# Fitting a helical minibinder to an Actinomycetes toxin

How does a helix grip a surface that is part oily and part polar? This site on the toxin component of an Actinomycetes toxin-antitoxin system mixes hydrophobic side chains with charges and exposed backbone. A binder has to cover the first without stranding the others away from water or a partner.

Target sequence: MQIYVLPRVHERHPDLSDEDVLTAFASVMTDARRDNDTWICIGLDGRGRNVEMVYRQLGDRVLIYHAMTPPTKKIKHEIERIRRNA

Starting minibinder, 71 residues: ESKDTKKFKKKLKKLKKKFENGDITEEEFREKLRKAQRKYFKKNGGKFTKEVINFIIEVLFRVRQIVERNQ

Co-folded model of the target and the binder:
Amino acid sequence: MQIYVLPRVHERHPDLSDEDVLTAFASVMTDARRDNDTWICIGLDGRGRNVEMVYRQLGDRVLIYHAMTPPTKKIKHEIERIRRNA
Amino acid sequence: ESKDTKKFKKKLKKLKKKFENGDITEEEFREKLRKAQRKYFKKNGGKFTKEVINFIIEVLFRVRQIVERNQ
Repeated sequence: MQIYVLPRVHERHPDLSDEDVLTAFASVMTDARRDNDTWICIGLDGRGRNVEMVYRQLGDRVLIYHAMTPPTKKIKHEIERIRRNA
Repeated sequence: ESKDTKKFKKKLKKLKKKFENGDITEEEFREKLRKAQRKYFKKNGGKFTKEVINFIIEVLFRVRQIVERNQ
């Protein structure tokens, strides 16, 4: 599994390092598939912060192109809605 | 490798095996994984090493493959 965090994540959210994002990704608490290759999820980083992430899974590659803390109400509701309709 | 890391890896391997055997659902696997991760976090100063991160991700990847029934 090859996991990539886009540089824009750090630029937009300088308080999130690669290790913070990867830690949160490894400890995903809840997730949903938004579409074919796109997933949305919330995980826990090493400082105990809840981190929302959006990523694409392309075979054995994962591209995390959005991450922020704290998670938005919008992404929480989107995950709940998708999981309810599954 | 610390004793805590060995115990954590062993716990995750057991959880993966239970899921593979059909003894627990994907949702149960994820809940128990979160509990093990939180326990490990508390004992290890809120840190996962790169080694531990990679191990967790490989386990999650394997579980997702099984859910998708990829052969």

All structures and binding effects here are computed, and none has been tested experimentally. Each step changes binder residues in the baseline, the best design so far.

## 1. Ile57 to Val

Q: What happens when Ile57, in the binder's helix 3, changes to Val?

A: The variant outperforms the start in silico and becomes the baseline. Ile lies against target Met1, Ile3, Phe25 and Ala26, while the shorter Val keeps Ile3 and Phe25. Binder Phe48 now reaches target Ala26, and binder Glu68 reaches target Trp39, so less bulk may let the binder settle differently.

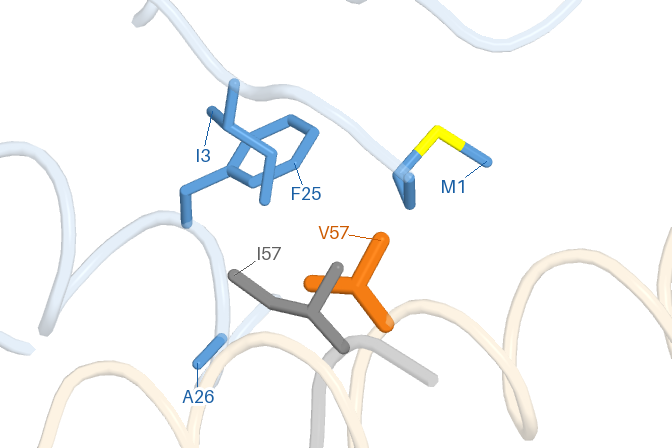
Ile57 to Val, with the old side chain gray, the new one orange, and target Met1, Ile3, Phe25 and Ala26 blue. Dashes in these pictures mark polar contacts in a single prediction; some don't hold up in repeat predictions, and the text doesn't count them.

## 2. Arg64 to His

Q: How does Arg64 to His, further along helix 3, fare?

A: The calculation strongly disfavors it. Arg rests on target Trp39 and hydrogen-bonds to target Tyr55 and Gln57. With His, the binder cannot be placed reliably, perhaps because the shorter side chain cannot span those partners.

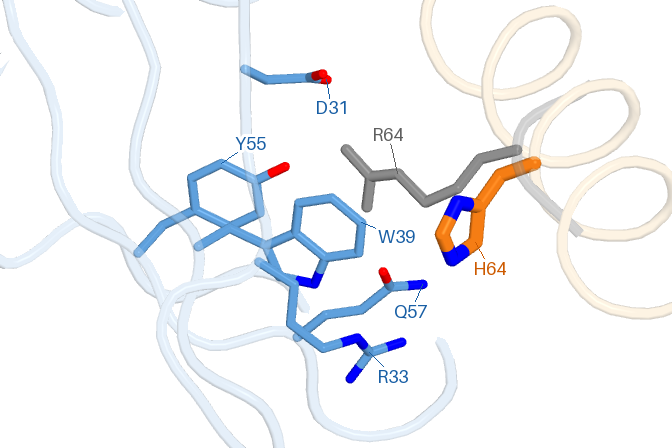
Arg64 to His, laid onto the earlier design's pose, near target Trp39, Tyr55 and Gln57.

## 3. Gln37 to Ile

Q: What about Gln37 to Ile in helix 2?

A: It is expected to reduce affinity sharply. A hydrogen bond to the backbone of target Ala26 gives way to packing against target Ser27, and binder Glu68 leaves target Trp39. A purely hydrophobic group may suit this polar spot poorly.

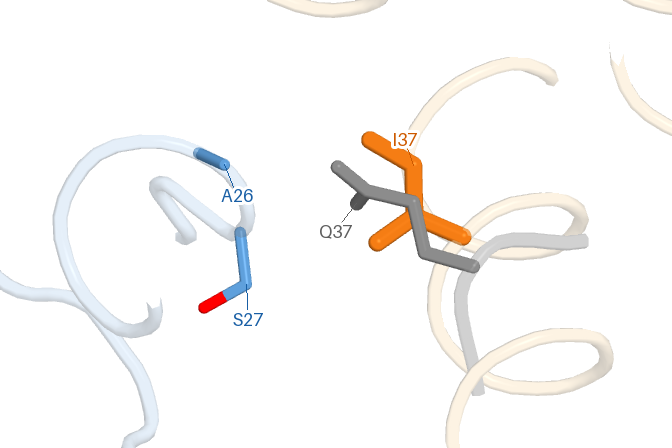
Gln37 to Ile beside target Ala26 and Ser27.

## 4. Ile53 to Tyr

Q: What does Ile53 to Tyr do in helix 3?

A: It underperforms in silico. Tyr keeps Ile's contacts with target Leu22 and Ala26, adds target Ile3 and hydrogen-bonds to the Leu22 backbone. These richer contacts do not explain the setback.

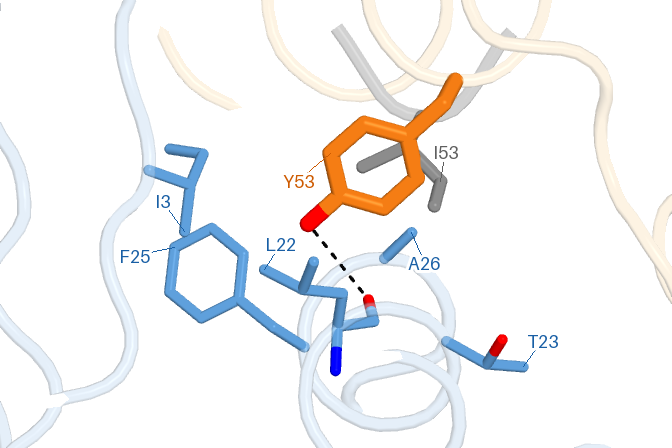
Ile53 to Tyr among target Ile3, Leu22 and Ala26.

## 5. Ile56 to Phe

Q: One turn along, what comes of Ile56 to Phe?

A: This change is heavily disfavored by the calculation. Both side chains sit on target Ala26, but binder Phe61 loses target Phe25 and binder Glu68 loses target Trp39. Despite gains elsewhere, including a salt bridge, the larger ring may push helix 3 out of position.

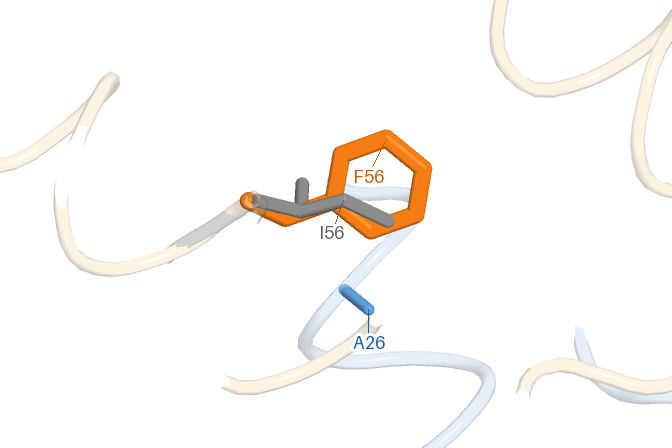
Ile56 to Phe next to target Ala26.

## 6. Arg30 to Ser

Q: How does the design respond to Arg30 to Ser in helix 2?

A: Reduced affinity is expected. Arg forms a salt bridge with target Asp31, though it also lies near the positive target Arg83. Ser makes no lasting contact, suggesting that the attraction outweighs the repulsion.

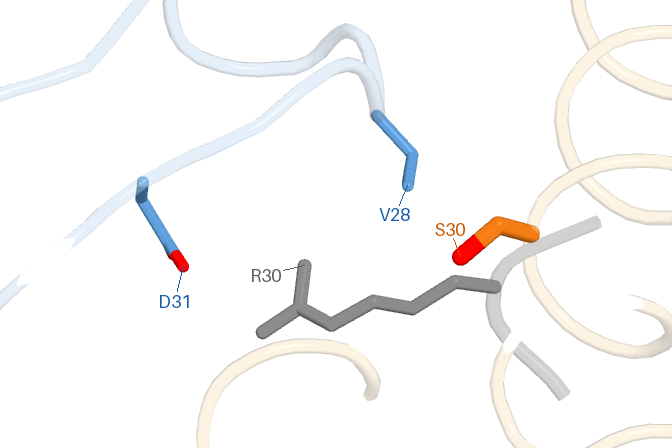
Arg30 to Ser with target Val28 and Asp31.

## 7. Gln37 to Thr, Ile53 to Asn, Leu60 to Phe

Q: What if Gln37 to Thr in helix 2 joins Ile53 to Asn and Leu60 to Phe in helix 3?

A: Together they underperform in silico. Thr loses the hydrogen bond to target Ala26, Asn trades hydrophobic packing for a hydrogen bond to the backbone of target Leu22, and Phe only grazes target Asp31. No single change can be blamed.

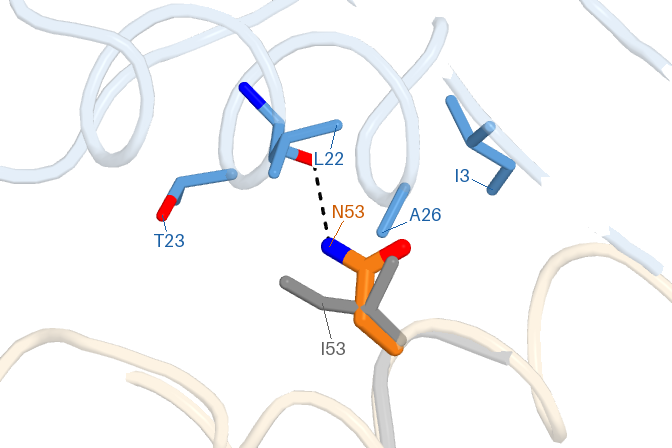
Ile53 to Asn near target Ile3, Leu22, Thr23 and Ala26.

## 8. Leu60 to Val, Phe61 to Leu, Arg64 to Thr

Q: How do Leu60 to Val, Phe61 to Leu and Arg64 to Thr combine in helix 3?

A: The set is strongly disfavored by the calculation. In the baseline, Leu60 hardly meets the target, but Phe61 nestles among target Met1, Phe25, Tyr55, Gln57 and Val62, next to Arg64's hydrogen bonds. No dependable binding arrangement emerges for the variant, plausibly because shrinking all three removes too much interface.

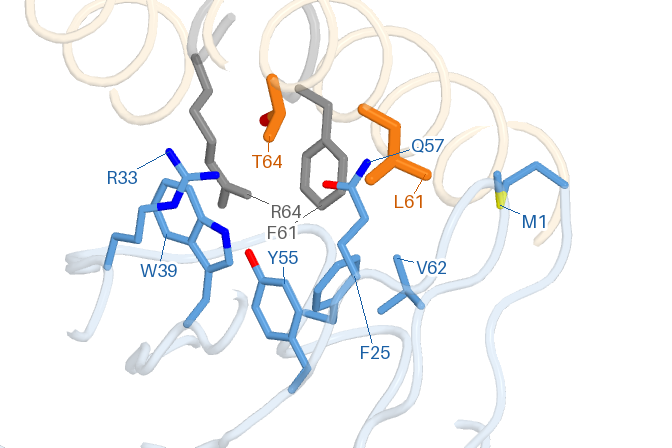
Phe61 to Leu and Arg64 to Thr with target Phe25, Trp39, Tyr55 and Gln57.

## 9. Glu58 to Tyr

Q: What follows from Glu58 to Tyr in helix 3?

A: It is expected to reduce affinity. Glu brushes target Met1, whereas Tyr finds no consistent partner, although binder Val57 gains Met1. The contacts leave the cause unclear.

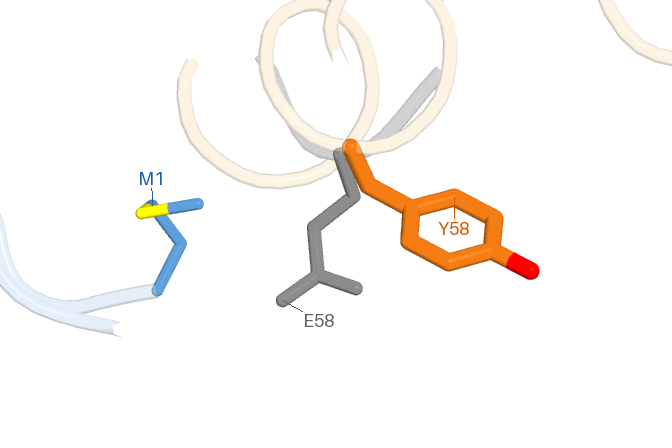
Glu58 to Tyr beside target Met1.

## 10. Arg30 to Pro

Q: Back in helix 2, how does Arg30 to Pro compare?

A: It underperforms the baseline in silico. As with Ser, the salt bridge to target Asp31 disappears, a likely shared cause. Pro can also distort a helix, and binder Phe48 and Glu68 lose their packing on target Ala26 and Trp39, respectively.

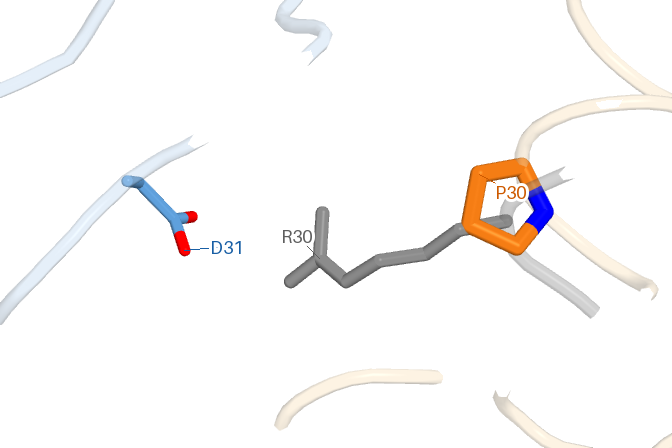
Arg30 to Pro near target Asp31.

## 11. Ile53 to Thr, Glu58 to Phe, Leu60 to Ile

Q: What do Ile53 to Thr, Glu58 to Phe and Leu60 to Ile do together in helix 3?

A: A large drop in affinity is predicted. The model gives no trustworthy placement, so the new contacts are unknown. Of the replaced residues, only Ile53 packs firmly, on target Leu22 and Ala26, but its share is not isolated.

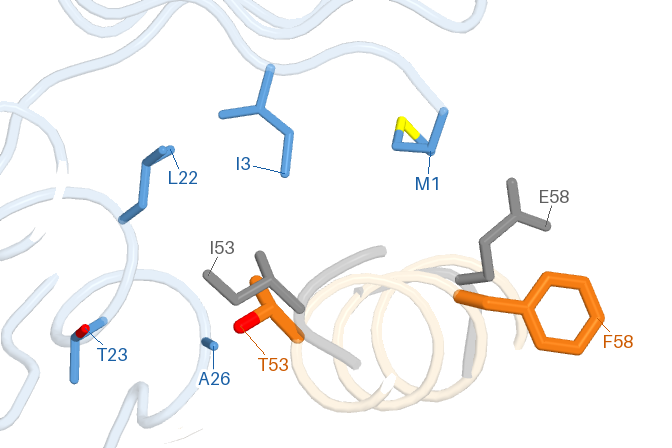
Ile53 to Thr and Glu58 to Phe with target Met1, Leu22 and Ala26.

## 12. Leu60 to Arg

Q: What is the effect of Leu60 to Arg in helix 3?

A: It outperforms the baseline by a wide margin in silico and is carried forward. Leu only skims target Ala26. Arg hydrogen-bonds to the backbone of target Phe25 and Ala26 and lies against target Val28, while binder Val57 regains target Met1. A target helix ends here, and its free carbonyl oxygens probably suit a long, positive hydrogen-bond donor.

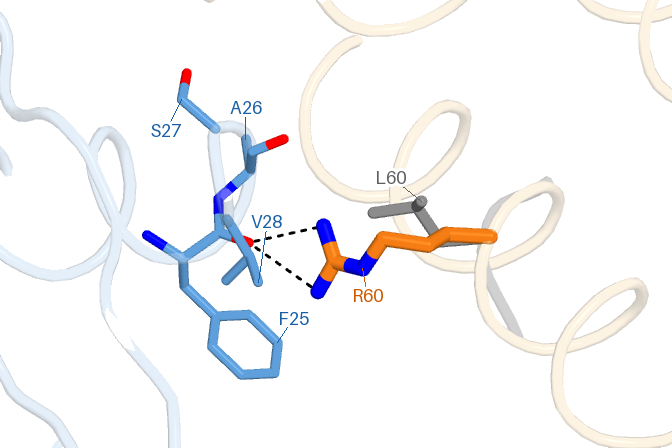
Leu60 to Arg with target Phe25, Ala26, Ser27 and Val28.

## 13. Glu68 to Lys

Q: Near the end of helix 3, what does Glu68 to Lys bring?

A: The calculation disfavors it strongly. Glu forms a salt bridge with target Arg33 and leans on target Trp39. Lys loses both and puts a positive charge beside Arg33, probably turning attraction into repulsion.

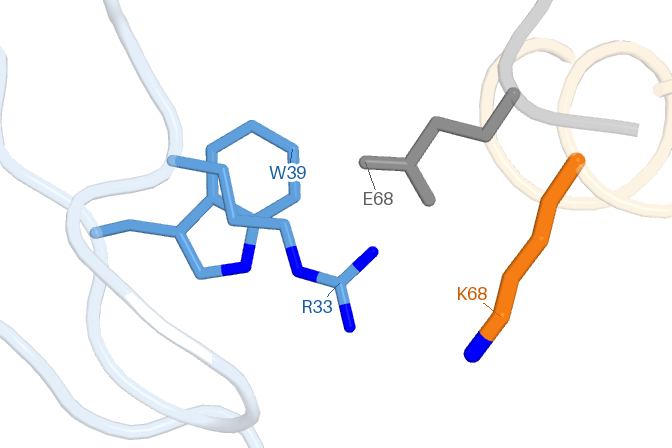
Glu68 to Lys beside target Arg33 and Trp39.

## 14. Arg34 to Phe

Q: How does Arg34 to Phe in helix 2 turn out?

A: It is expected to enhance affinity and joins the baseline. Arg makes only glancing contact with target Met29, whereas Phe packs against target Ser27, Met29 and Leu44, a largely hydrophobic patch that likely suits a ring. Binder Arg38 gains hydrogen bonds to Ser27 and the Leu44 backbone, though binder Arg60 loses its bond to target Ala26.

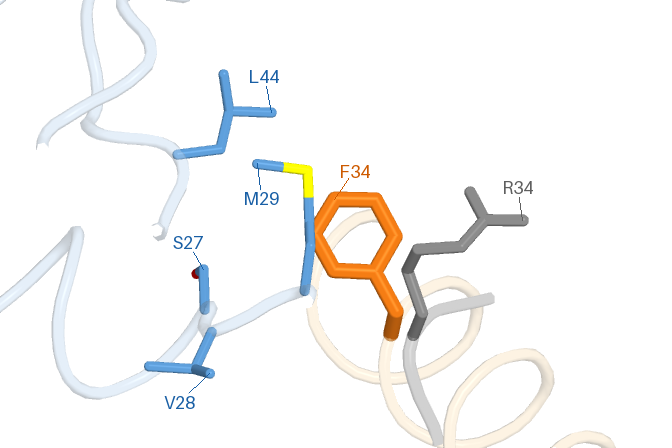
Arg34 to Phe among target Ser27, Val28, Met29 and Leu44.

## 15. Gln37 to Thr, Phe48 to Leu, Lys50 to Met

Q: What results from Gln37 to Thr in helix 2, Phe48 to Leu in the loop and Lys50 to Met in helix 3?

A: The calculation favors the trio, which becomes the baseline. Thr gives up the hydrogen bond to target Ala26, Leu loosens contact with target Thr23 and Ala26, and Met just reaches target Leu22. Elsewhere, binder Glu26 gains a salt bridge with target Arg83, and binder Arg30 hydrogen-bonds to the backbone of target Met29. The benefit may be indirect and cannot be assigned to one change.

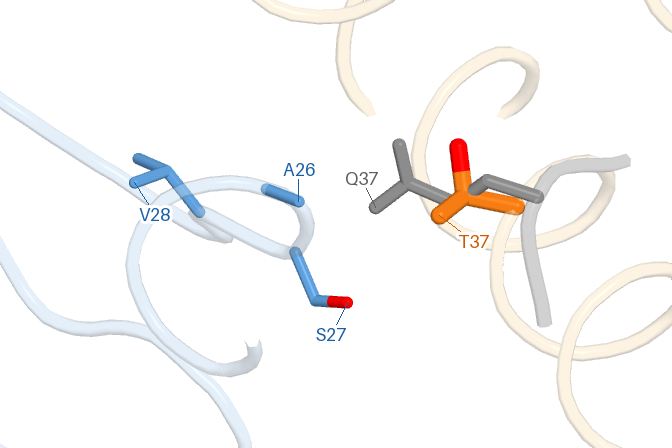
Gln37 to Thr near target Ala26, Ser27 and Val28.

## 16. Asn54 to Val

Q: What happens with Asn54 to Val in helix 3?

A: Predicted affinity is essentially unchanged, and the baseline stays. Either side chain only brushes target Met1 and Ile3, and closer packing of binder Met50 on target Leu22 brings no clear advantage.

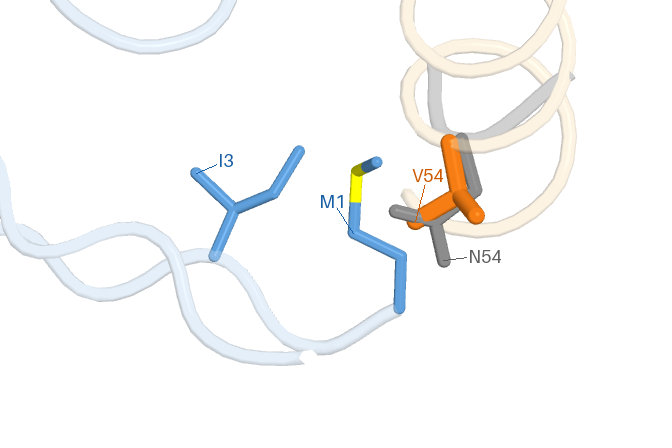
Asn54 to Val beside target Met1 and Ile3.

## 17. Thr37 to Ile, Phe41 to Ala, Glu51 to Asp

Q: How do Thr37 to Ile and Phe41 to Ala in helix 2 fare with Glu51 to Asp in helix 3?

A: The combination underperforms in silico. Ile packs against target Ser27, Ala loses Phe's contacts with target Thr23 and Gly46, and binder position 51 stays off the interface. Other contacts come and go, with the salt bridge to target Arg83 among the losses. Either helix 2 change could contribute, but neither is isolated.

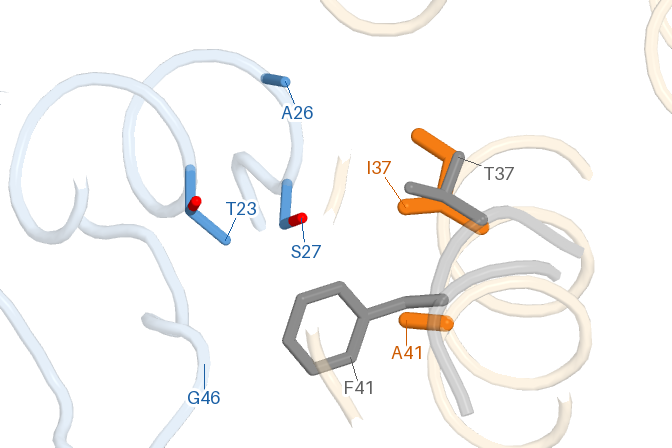
Thr37 to Ile and Phe41 to Ala with target Thr23, Ala26, Ser27 and Gly46.

## What this target wants from a binder

The best design comes from step 15 and far outperforms the start in silico, with a confidently modeled interface. It carries Arg34 to Phe, Gln37 to Thr, Phe48 to Leu, Lys50 to Met, Ile57 to Val and Leu60 to Arg.

Final sequence: ESKDTKKFKKKLKKLKKKFENGDITEEEFREKLFKATRKYFKKNGGKLTMEVINFIVEVRFRVRQIVERNQ

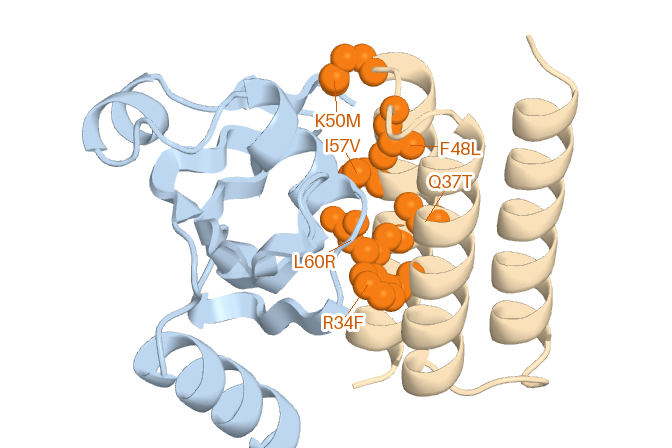
The final complex, with the target pale blue, the binder pale orange and side chains that differ from the start as orange spheres.

On the binder's helix 3, the predictions favor compact hydrophobic residues at 53, 56 and 57, covering target Ile3, Leu22, Phe25 and Ala26, with Phe61 alongside. Charged residues complete that face: Arg60 for exposed target backbone, Arg64 for target Trp39, Tyr55 and Gln57, and Glu68 for target Arg33.

On helix 2, they favor Phe34 against target Met29 and Leu44, and Arg over Ser or Pro at 30. Binder Glu26, Arg38 and Phe41 add modeled contacts, although none is varied alone.

The predictions argue against aromatic bulk at binder positions 53, 56 and 58, Ile at 37, a shorter side chain at 64 and a positive charge at 68. They favor matching each patch's size and chemistry over simply adding contacts.